Side-chain recognition between a minibinder and desulfoferrodoxin

The target is bacterial desulfoferrodoxin.

Target sequence: MRKFYLCKKCGNVVSLLVNGQGTLSCCGEPMEELTANTVDAAVEKHVPSYDVRDNKIVVKVGEVMHPMDEDHYINFVALEYDDTIDIHNFKPGDDPFWIFDYQEGATIYAYCNKHGLWKVDIN

Starting binder sequence: HFRNLFPGYPNGDEFVSILVQFFDEMDNTRDPRRRRAIVRKHVRLLKDFLRRVETPEEFRRFMRQQIAMIESLLQ

In silico complex, binder last:
Amino acid sequence: MRKFYLCKKCGNVVSLLVNGQGTLSCCGEPMEELTANTVDAAVEKHVPSYDVRDNKIVVKVGEVMHPMDEDHYINFVALEYDDTIDIHNFKPGDDPFWIFDYQEGATIYAYCNKHGLWKVDIN
Amino acid sequence: HFRNLFPGYPNGDEFVSILVQFFDEMDNTRDPRRRRAIVRKHVRLLKDFLRRVETPEEFRRFMRQQIAMIESLLQ
């Protein structure tokens, strides 16, 4: 399972390709590991909503569409399965909507730059 | 079988199905001329869908944005 880290000073979000057990730092401080589904914010706007059809996964973030403003938006969605992660980056003004190829047992992530990391597992 | 991503919009699932079929056809096609034909076909289907169904304006705006993104592939 991939881990994501945040710099609270600059907003950089990173993930390690290889975990060497070191401490990640950015802007002179240790980076914060993001834990999915732990921020006290509107679940209906952040947990990814999905539908599986015709060998695709249709993703919308969330059940109620999240704002996509310059300073507050869903920065990315990702699909994690097996040893692979497939990431789509959004820009402000995009709709938080994306279509992935179906992968059994995958996890969908969504990252909000104000309210952190969120996830749902595909059943 | 399909989860209803747009419960307040009649035929929202039909719109999403057209999008999904578009991406599936594009994934299986490399020839540039055939890819452009797939884009034109699905833009037509989506625009026809938009003309024949009544939906809230917020969903119509979303649909127009998706159509515009797909249509831009003809550049």
């Amino acid at each position: 399972m991939r881990k994501f880290y945040l710099c609270k000073k600059c907003g950089n979000v990173v993930s390690l390709l290889v975990n060497g057990q070191g401490t990640l730092s950015c802007c002179g401080e240790p980076m914060e590991e993001l834990t999915a589904n732990t921020v006290d914010a509107a679940v209906e706007k952040h947990v990814p909503s999905y539908d599986v059809r015709d060998n695709k996964i249709v993703v919308k973030v969330g059940e109620v569409m999240h704002p996509m403003d310059e300073d507050h938006y869903i920065n990315f969605v990702a699909l994690e399965y097996d040893d692979t992660i497939d990431i789509h980056n959004f820009k402000p003004g995009d709709d938080p909507f994306w279509i992935f190829d179906y992968q059994e047992g995958a996890t969908i992530y969504a990252y909000c730059n104000k309210h952190g990391l969120w996830k749902v597992d595909i059943n | 079988h399909f989860r209803n991503l747009f419960p307040g919009y009649p035929n929202g699932d039909e719109f999403v199905s057209i999008l999904v079929q578009f991406f599936d056809e594009m994934d299986n096609t490399r020839d540039p001329r055939r890819r452009r034909a797939i884009v034109r076909k699905h833009v037509r289907l989506l625009k026809d869908f938009l003309r024949r169904v009544e939906t809230p304006e917020e969903f119509r705006r979303f649909m127009r944005q998706q159509i515009a993104m797909i249509e831009s592939l003809l550049q």

All structures and binding effects described here are inferred by computation, not observed in experiments.

1. The binder mutations Phe2Trp/Leu5Tyr/Asp13Tyr rank far lower than the starting design, which remains the parent sequence. In the parent's N-terminal loop, Phe2 rests on target Val52 and Arg53, and Leu5 on target Ser49, Tyr50, Asp51 and Val58; binder Asp13, in helix 1, forms a salt bridge with target Arg53. The candidate cannot be placed reliably, so its contacts offer no explanation.

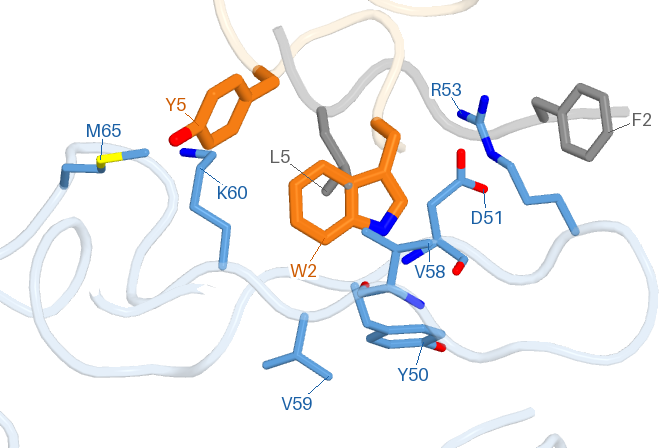
Leu5Tyr and Phe2Trp overlaid on the parent's pose near target Tyr50, Asp51, Arg53 and Val58, with old side chains gray, new ones orange and target residues blue. Only one of the repeated predictions is pictured each time, with dashes for its possible hydrogen bonds; some don't hold up in repeat predictions, and the text doesn't count them.

2. With Phe2His alone, the modelled interaction gets much stronger, and the candidate becomes the parent sequence. Histidine gives up the contact with target Val52 but stays against Arg53 and hydrogen-bonds to it, which a phenyl ring cannot do. Binder Leu5 also reaches target Lys60, and binder Gln65 bonds to the backbone of target Gly93, so the benefit may be partly indirect.

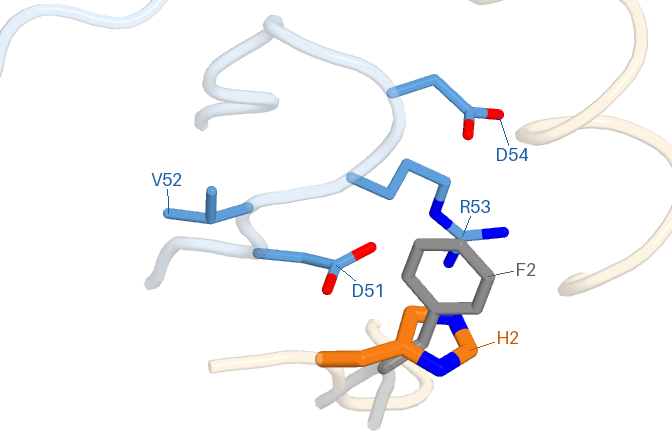
Phe2His beside target Val52 and Arg53.

3. Arg3Lys/Gln65Asn is superior by the score and is carried forward. In the binder loop, Lys3 retains arginine's contacts with target Asp51 and its salt bridge to Glu63, while trading a backbone hydrogen bond to target Arg53 for a bond to Ser49. In helix 3, the shorter amide of Asn65 bonds to target Asp95 instead of Gly93. Either new pairing could account for the gain.

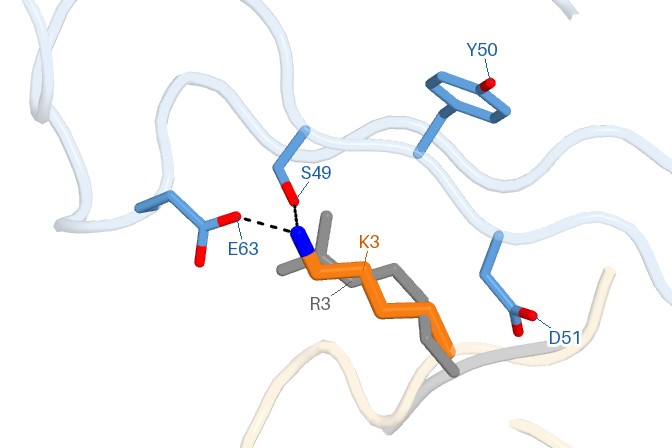
Arg3Lys with target Ser49, Asp51 and Glu63.

4. His1Met/Leu5Glu makes the modelled interaction much weaker. Binder His1 ordinarily lies against target Val52, and Leu5 spans target Ser49 to Asp51, Val58 and Lys60. Neither replacement keeps a stable contact, the binder shifts, and its Lys3 leaves target Ser49 and Asp51. A carboxylate probably suits the leucine's site poorly, with target Asp51 so near, although the two mutations are not separated.

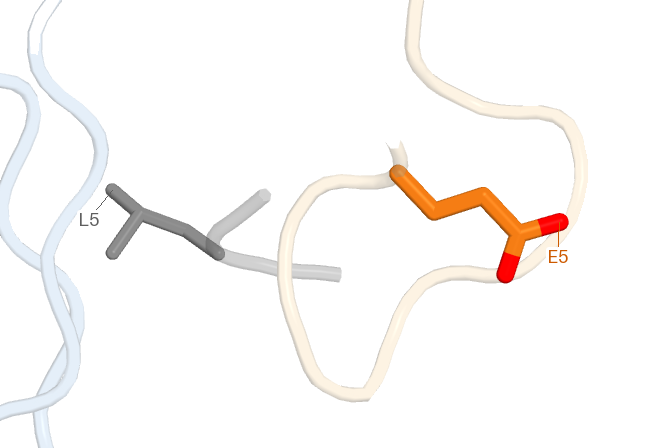
Leu5Glu, with the parent overlaid on the new pose and no target residue near enough to draw.

5. Phe6Leu ranks far below the parent sequence. This loop phenylalanine sits against target Lys60, Met65 and Phe97, whereas leucine only grazes Lys60. Binder His1 and Leu5 also lose their respective contacts with target Val52 and Lys60. Hydrophobicity alone seems insufficient here: the ring's reach and broad face probably help seat the whole loop.

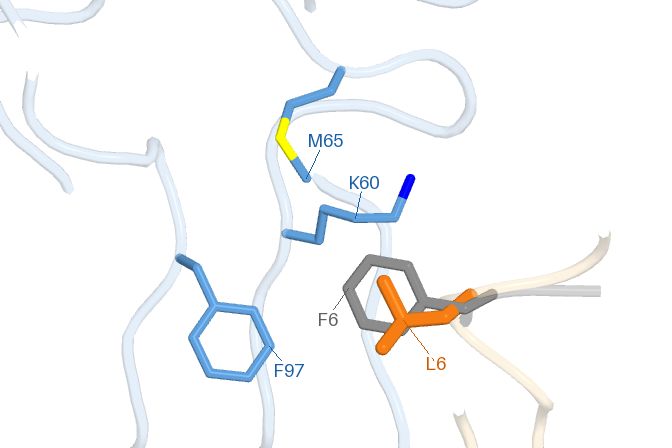
Phe6Leu near target Lys60, Met65 and Phe97.

6. The candidate His1Leu/His2Trp/Gln66Met is far inferior by the score. Binder position 1 moves from target Val52 to Asp51, and Trp2 lacks histidine's hydrogen bond to target Arg53. In helix 3, Met66 preserves the contact with target Phe97. Binder Asn4 gains a backbone bond to target Ser49, but Lys3 loses its hold on that serine and on target Asp51, suggesting a disturbed loop.

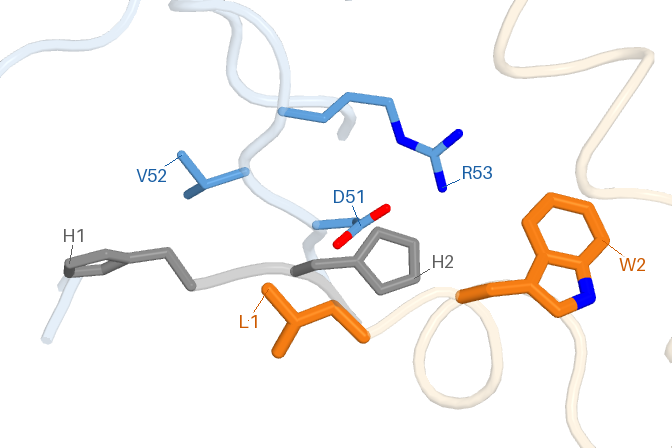
His1Leu and His2Trp near target Asp51, Val52 and Arg53, with the parent overlaid on the new pose.

7. Leu19Phe, in helix 1, weakens the modelled interaction. The ring keeps leucine's contact with target Phe97 and extends to Ile99, but binder Gln66 comes off target Phe97 and bonds to Asp95. The larger side chain may crowd a surface that two binder helices share.

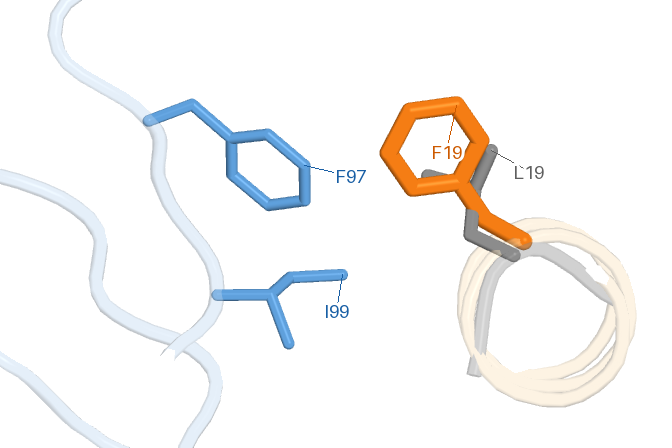
Leu19Phe beside target Phe97 and Ile99.

8. Ile18Leu/Asp24Thr ranks higher and becomes the parent sequence. Both sites lie in helix 1: position 18 has no persistent target contact in either form, and position 24 only brushes target Asp54 and Lys56. Binder Asp13 regains a backbone hydrogen bond to target Arg53. Removing a negative charge near target Asp54 might help, but the direct contacts do not explain the result.

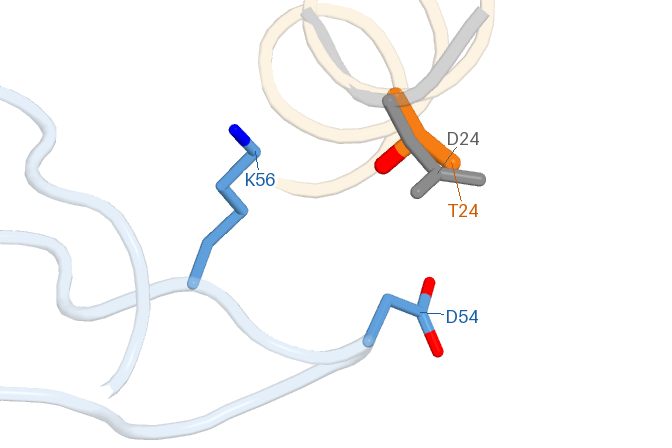
Asp24Thr near target Asp54 and Lys56.

9. Under Leu5Tyr/Val16Ile, the modelled interaction gets much weaker. Tyr5 reaches target Phe97 and bonds to the backbone of Val59 and Lys60, but abandons Ser49, Tyr50 and Asp51. In helix 1, Ile16 adds target Phe97 to valine's contacts with Arg53 and Val58. Binder His1 detaches from target Val52, and binder Lys3 loses its bridge to target Glu63, so the new contacts apparently cost the loop its fit along the strand.

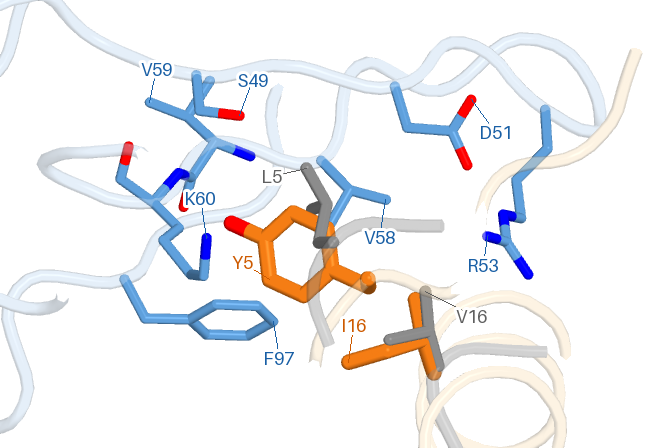
Leu5Tyr and Val16Ile among target Asp51, Arg53, Val58, Lys60 and Phe97.

10. Val20Arg leaves the ranking essentially unchanged and is not retained. In helix 1, valine rests on target Arg53, Asp54 and Lys56. Arginine forms salt bridges with target Asp51 and Asp54, but brings its charge close to Arg53, which loses a backbone bond with binder Asp13 and its packing with binder Val16. The gains and losses plausibly cancel.

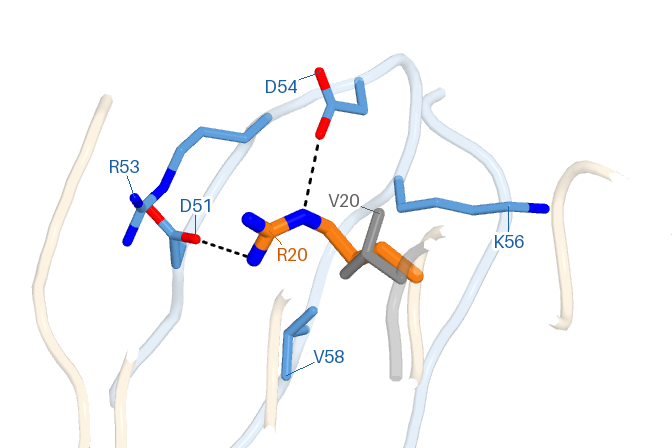
Val20Arg among target Asp51, Arg53, Asp54 and Lys56.

11. Phe23Ser/Asp27Ser/Met69Arg strengthens the modelled interaction, and all three mutations enter the parent sequence. In helix 1, Ser23 exchanges packing on target Ile99 for hydrogen bonds to Lys56. Binder Asp27 pairs with that lysine but lies near target Asp101; Ser27 hydrogen-bonds to both, presumably relieving repulsion. In helix 3, Arg69 lies against target Trp98, which methionine scarcely reaches. The individual contributions are unresolved.

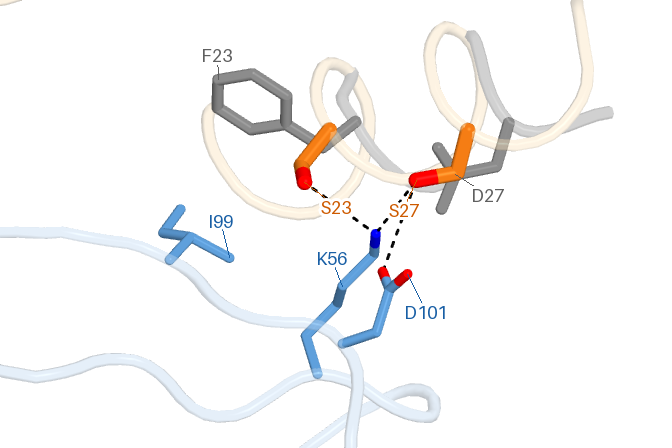
Phe23Ser and Asp27Ser with target Lys56, Ile99 and Asp101.

12. By the score, Phe6Glu/Val20Met is far inferior. Met20 keeps valine's partners and adds target Val58, but Glu6 loses target Met65 and Phe97 and hardly meets Lys60, despite their opposite charges. Binder His1 also leaves target Tyr50 and Val52. Given the effect of Phe6Leu alone, the missing ring is the likelier cause.

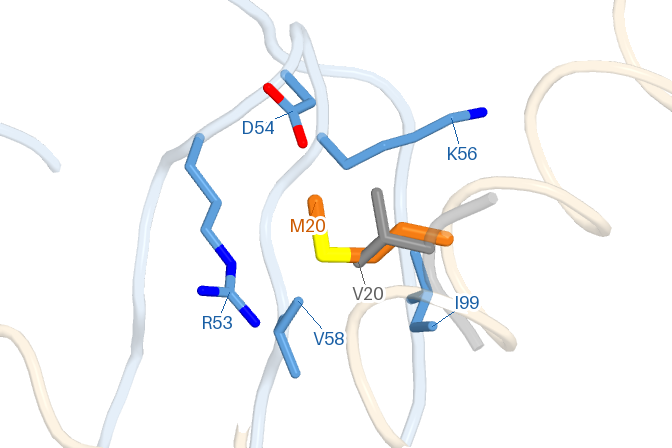
Val20Met near target Arg53, Asp54, Lys56 and Val58.

13. Phe6Arg/Leu19Phe ranks far lower. Arg6 makes only a glancing contact with target Lys60, and Phe19 merely skims target Phe97 and Ile99. Binder Leu5 gains a backbone bond with target Tyr50, but binder His1 and Lys3 lose their bonds to target Val52 and Ser49, respectively. Neither charge appears to substitute for the ring at position 6, though Leu19Phe is also unfavorable alone.

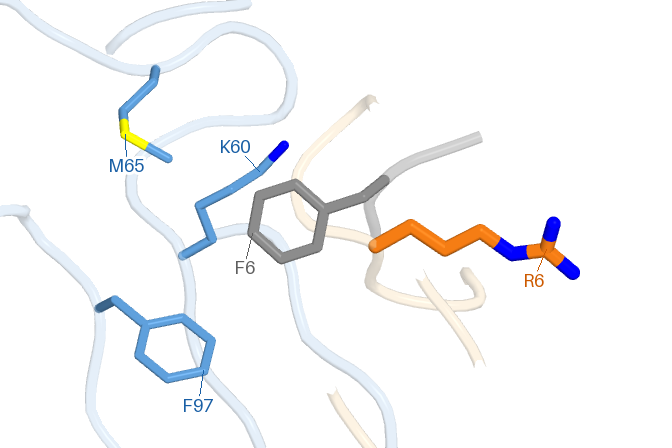
Phe6Arg near target Lys60, Met65 and Phe97.

14. Ser23Asn/Leu50Ile/Arg69Glu ranks about level with the parent sequence, which is kept. Asn23 still hydrogen-bonds to target Lys56 and also touches Ile99, while binder position 50, in helix 2, has no lasting target contact before or after. Glu69 largely withdraws from target Trp98, and binder Ser27 loses its bond to target Asp101. These changes may be minor or may offset one another.

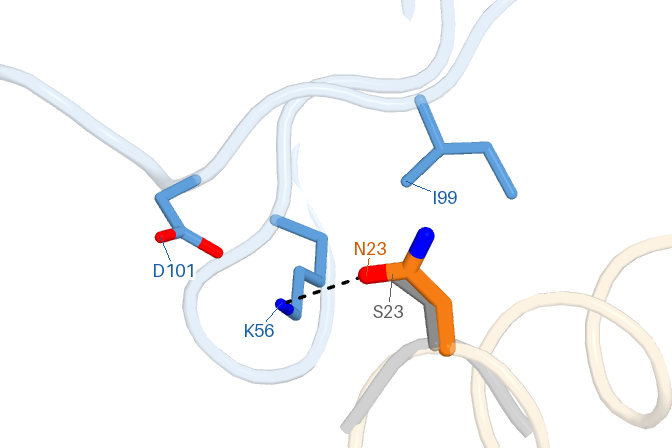
Ser23Asn with target Lys56, Ile99 and Asp101.

15. His2Gly/Gln66His yields a much weaker modelled interaction. His66 stays on target Phe97 but lacks glutamine's bond to Asp95. Binder His2 touches the target only lightly in this parent, as does Gly2, yet neighboring His1 loses target Val52 and Lys3 loses target Ser49. Glycine may make the loop too flexible, though the change in helix 3 could also contribute.

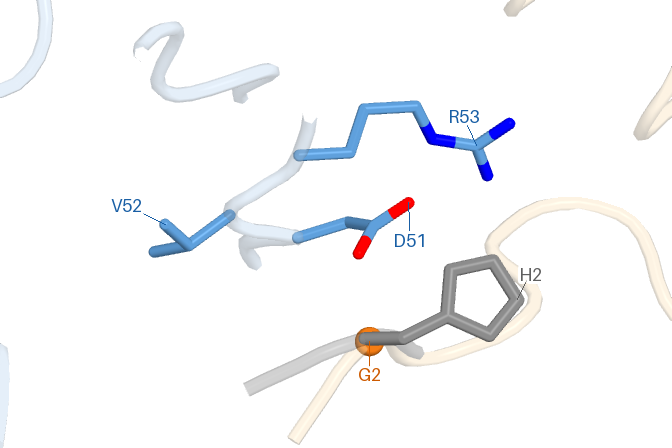
His2Gly beside target Asp51, Val52 and Arg53.

16. His2Asn/Leu5Ala/Asn65Gly is far inferior by the score. Asn2 gains a hydrogen bond to target Ser49, but Ala5 reduces leucine's broad footprint to faint contacts with target Val58 and Lys60, and Gly65 has no amide side chain to bond with target Asp95. Binder His1 and Lys3 again lose target Val52 and Ser49. One new bond seems unable to repay so much lost contact.

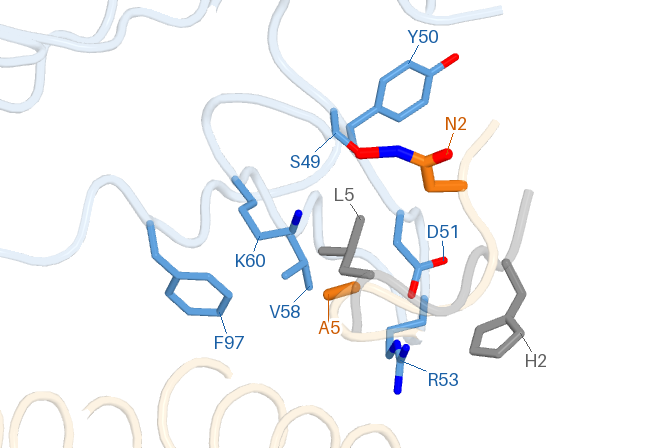
Leu5Ala and His2Asn among target Ser49, Asp51, Val58 and Lys60.

17. Thr24Ser/Pro56Ala makes no appreciable difference to the ranking and is not adopted. Ser24, like threonine, sits at the fringe of target Asp54 and Lys56, and binder loop position 56 makes no consistent target contact with either side chain. The result fits their peripheral locations.

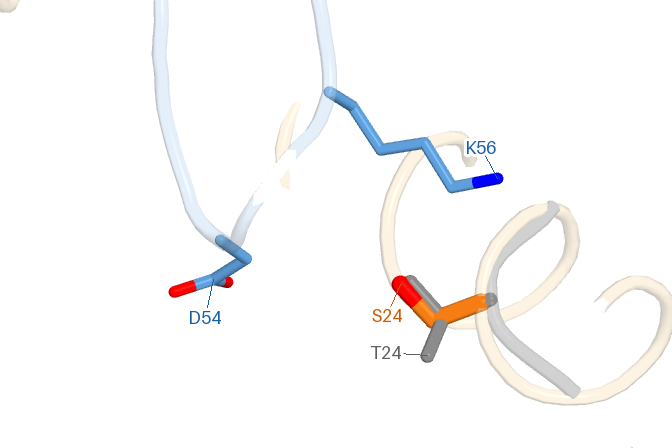
Thr24Ser near target Asp54 and Lys56.

The best design overall is candidate 11, carrying Phe2His/Arg3Lys/Ile18Leu/Phe23Ser/Asp24Thr/Asp27Ser/Gln65Asn/Met69Arg. It ranks far higher than the starting design, and its interface is predicted with confidence.

Final binder sequence: HHKNLFPGYPNGDEFVSLLVQFSTEMSNTRDPRRRRAIVRKHVRLLKDFLRRVETPEEFRRFMRNQIARIESLLQ

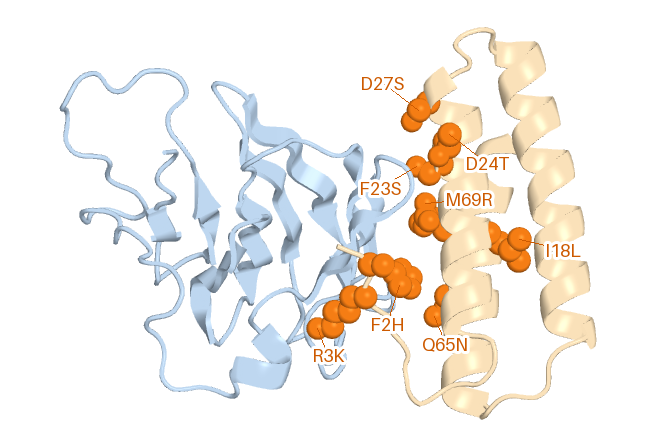
The whole final complex, with the target pale blue, the binder pale orange and side chains that differ from the start as orange spheres.

The predictions favor a binder loop fitted closely along the target strand from Ser49 to Arg53. Binder His1 pairs with the backbone of target Val52, and Lys3 links target Ser49, Asp51 and Glu63. Histidine is preferred to phenylalanine at position 2. Position 5 appears to need a medium aliphatic side chain such as leucine, although it is never varied alone, and position 6 an aromatic ring against target Lys60, Met65 and Phe97.

Along the helices, the favored design surrounds target Arg53 with acidic Asp13, polar Ser17 and the compact Val16 and Val20. Binder Leu19, Phe62 and Gln66 cover target Phe97. Small neutral polar residues at binder positions 23 and 27 suit the region of target Lys56 and Asp101, and amides at 65 and 66 bond to target Asp95.

The predictions disfavor removing the ring at binder position 6 or introducing one at 19, as well as combinations that put tyrosine, glutamate or alanine at 5, or tryptophan or glycine at 2. Added contacts tend to bring no predicted benefit when they displace those that hold the loop against the strand.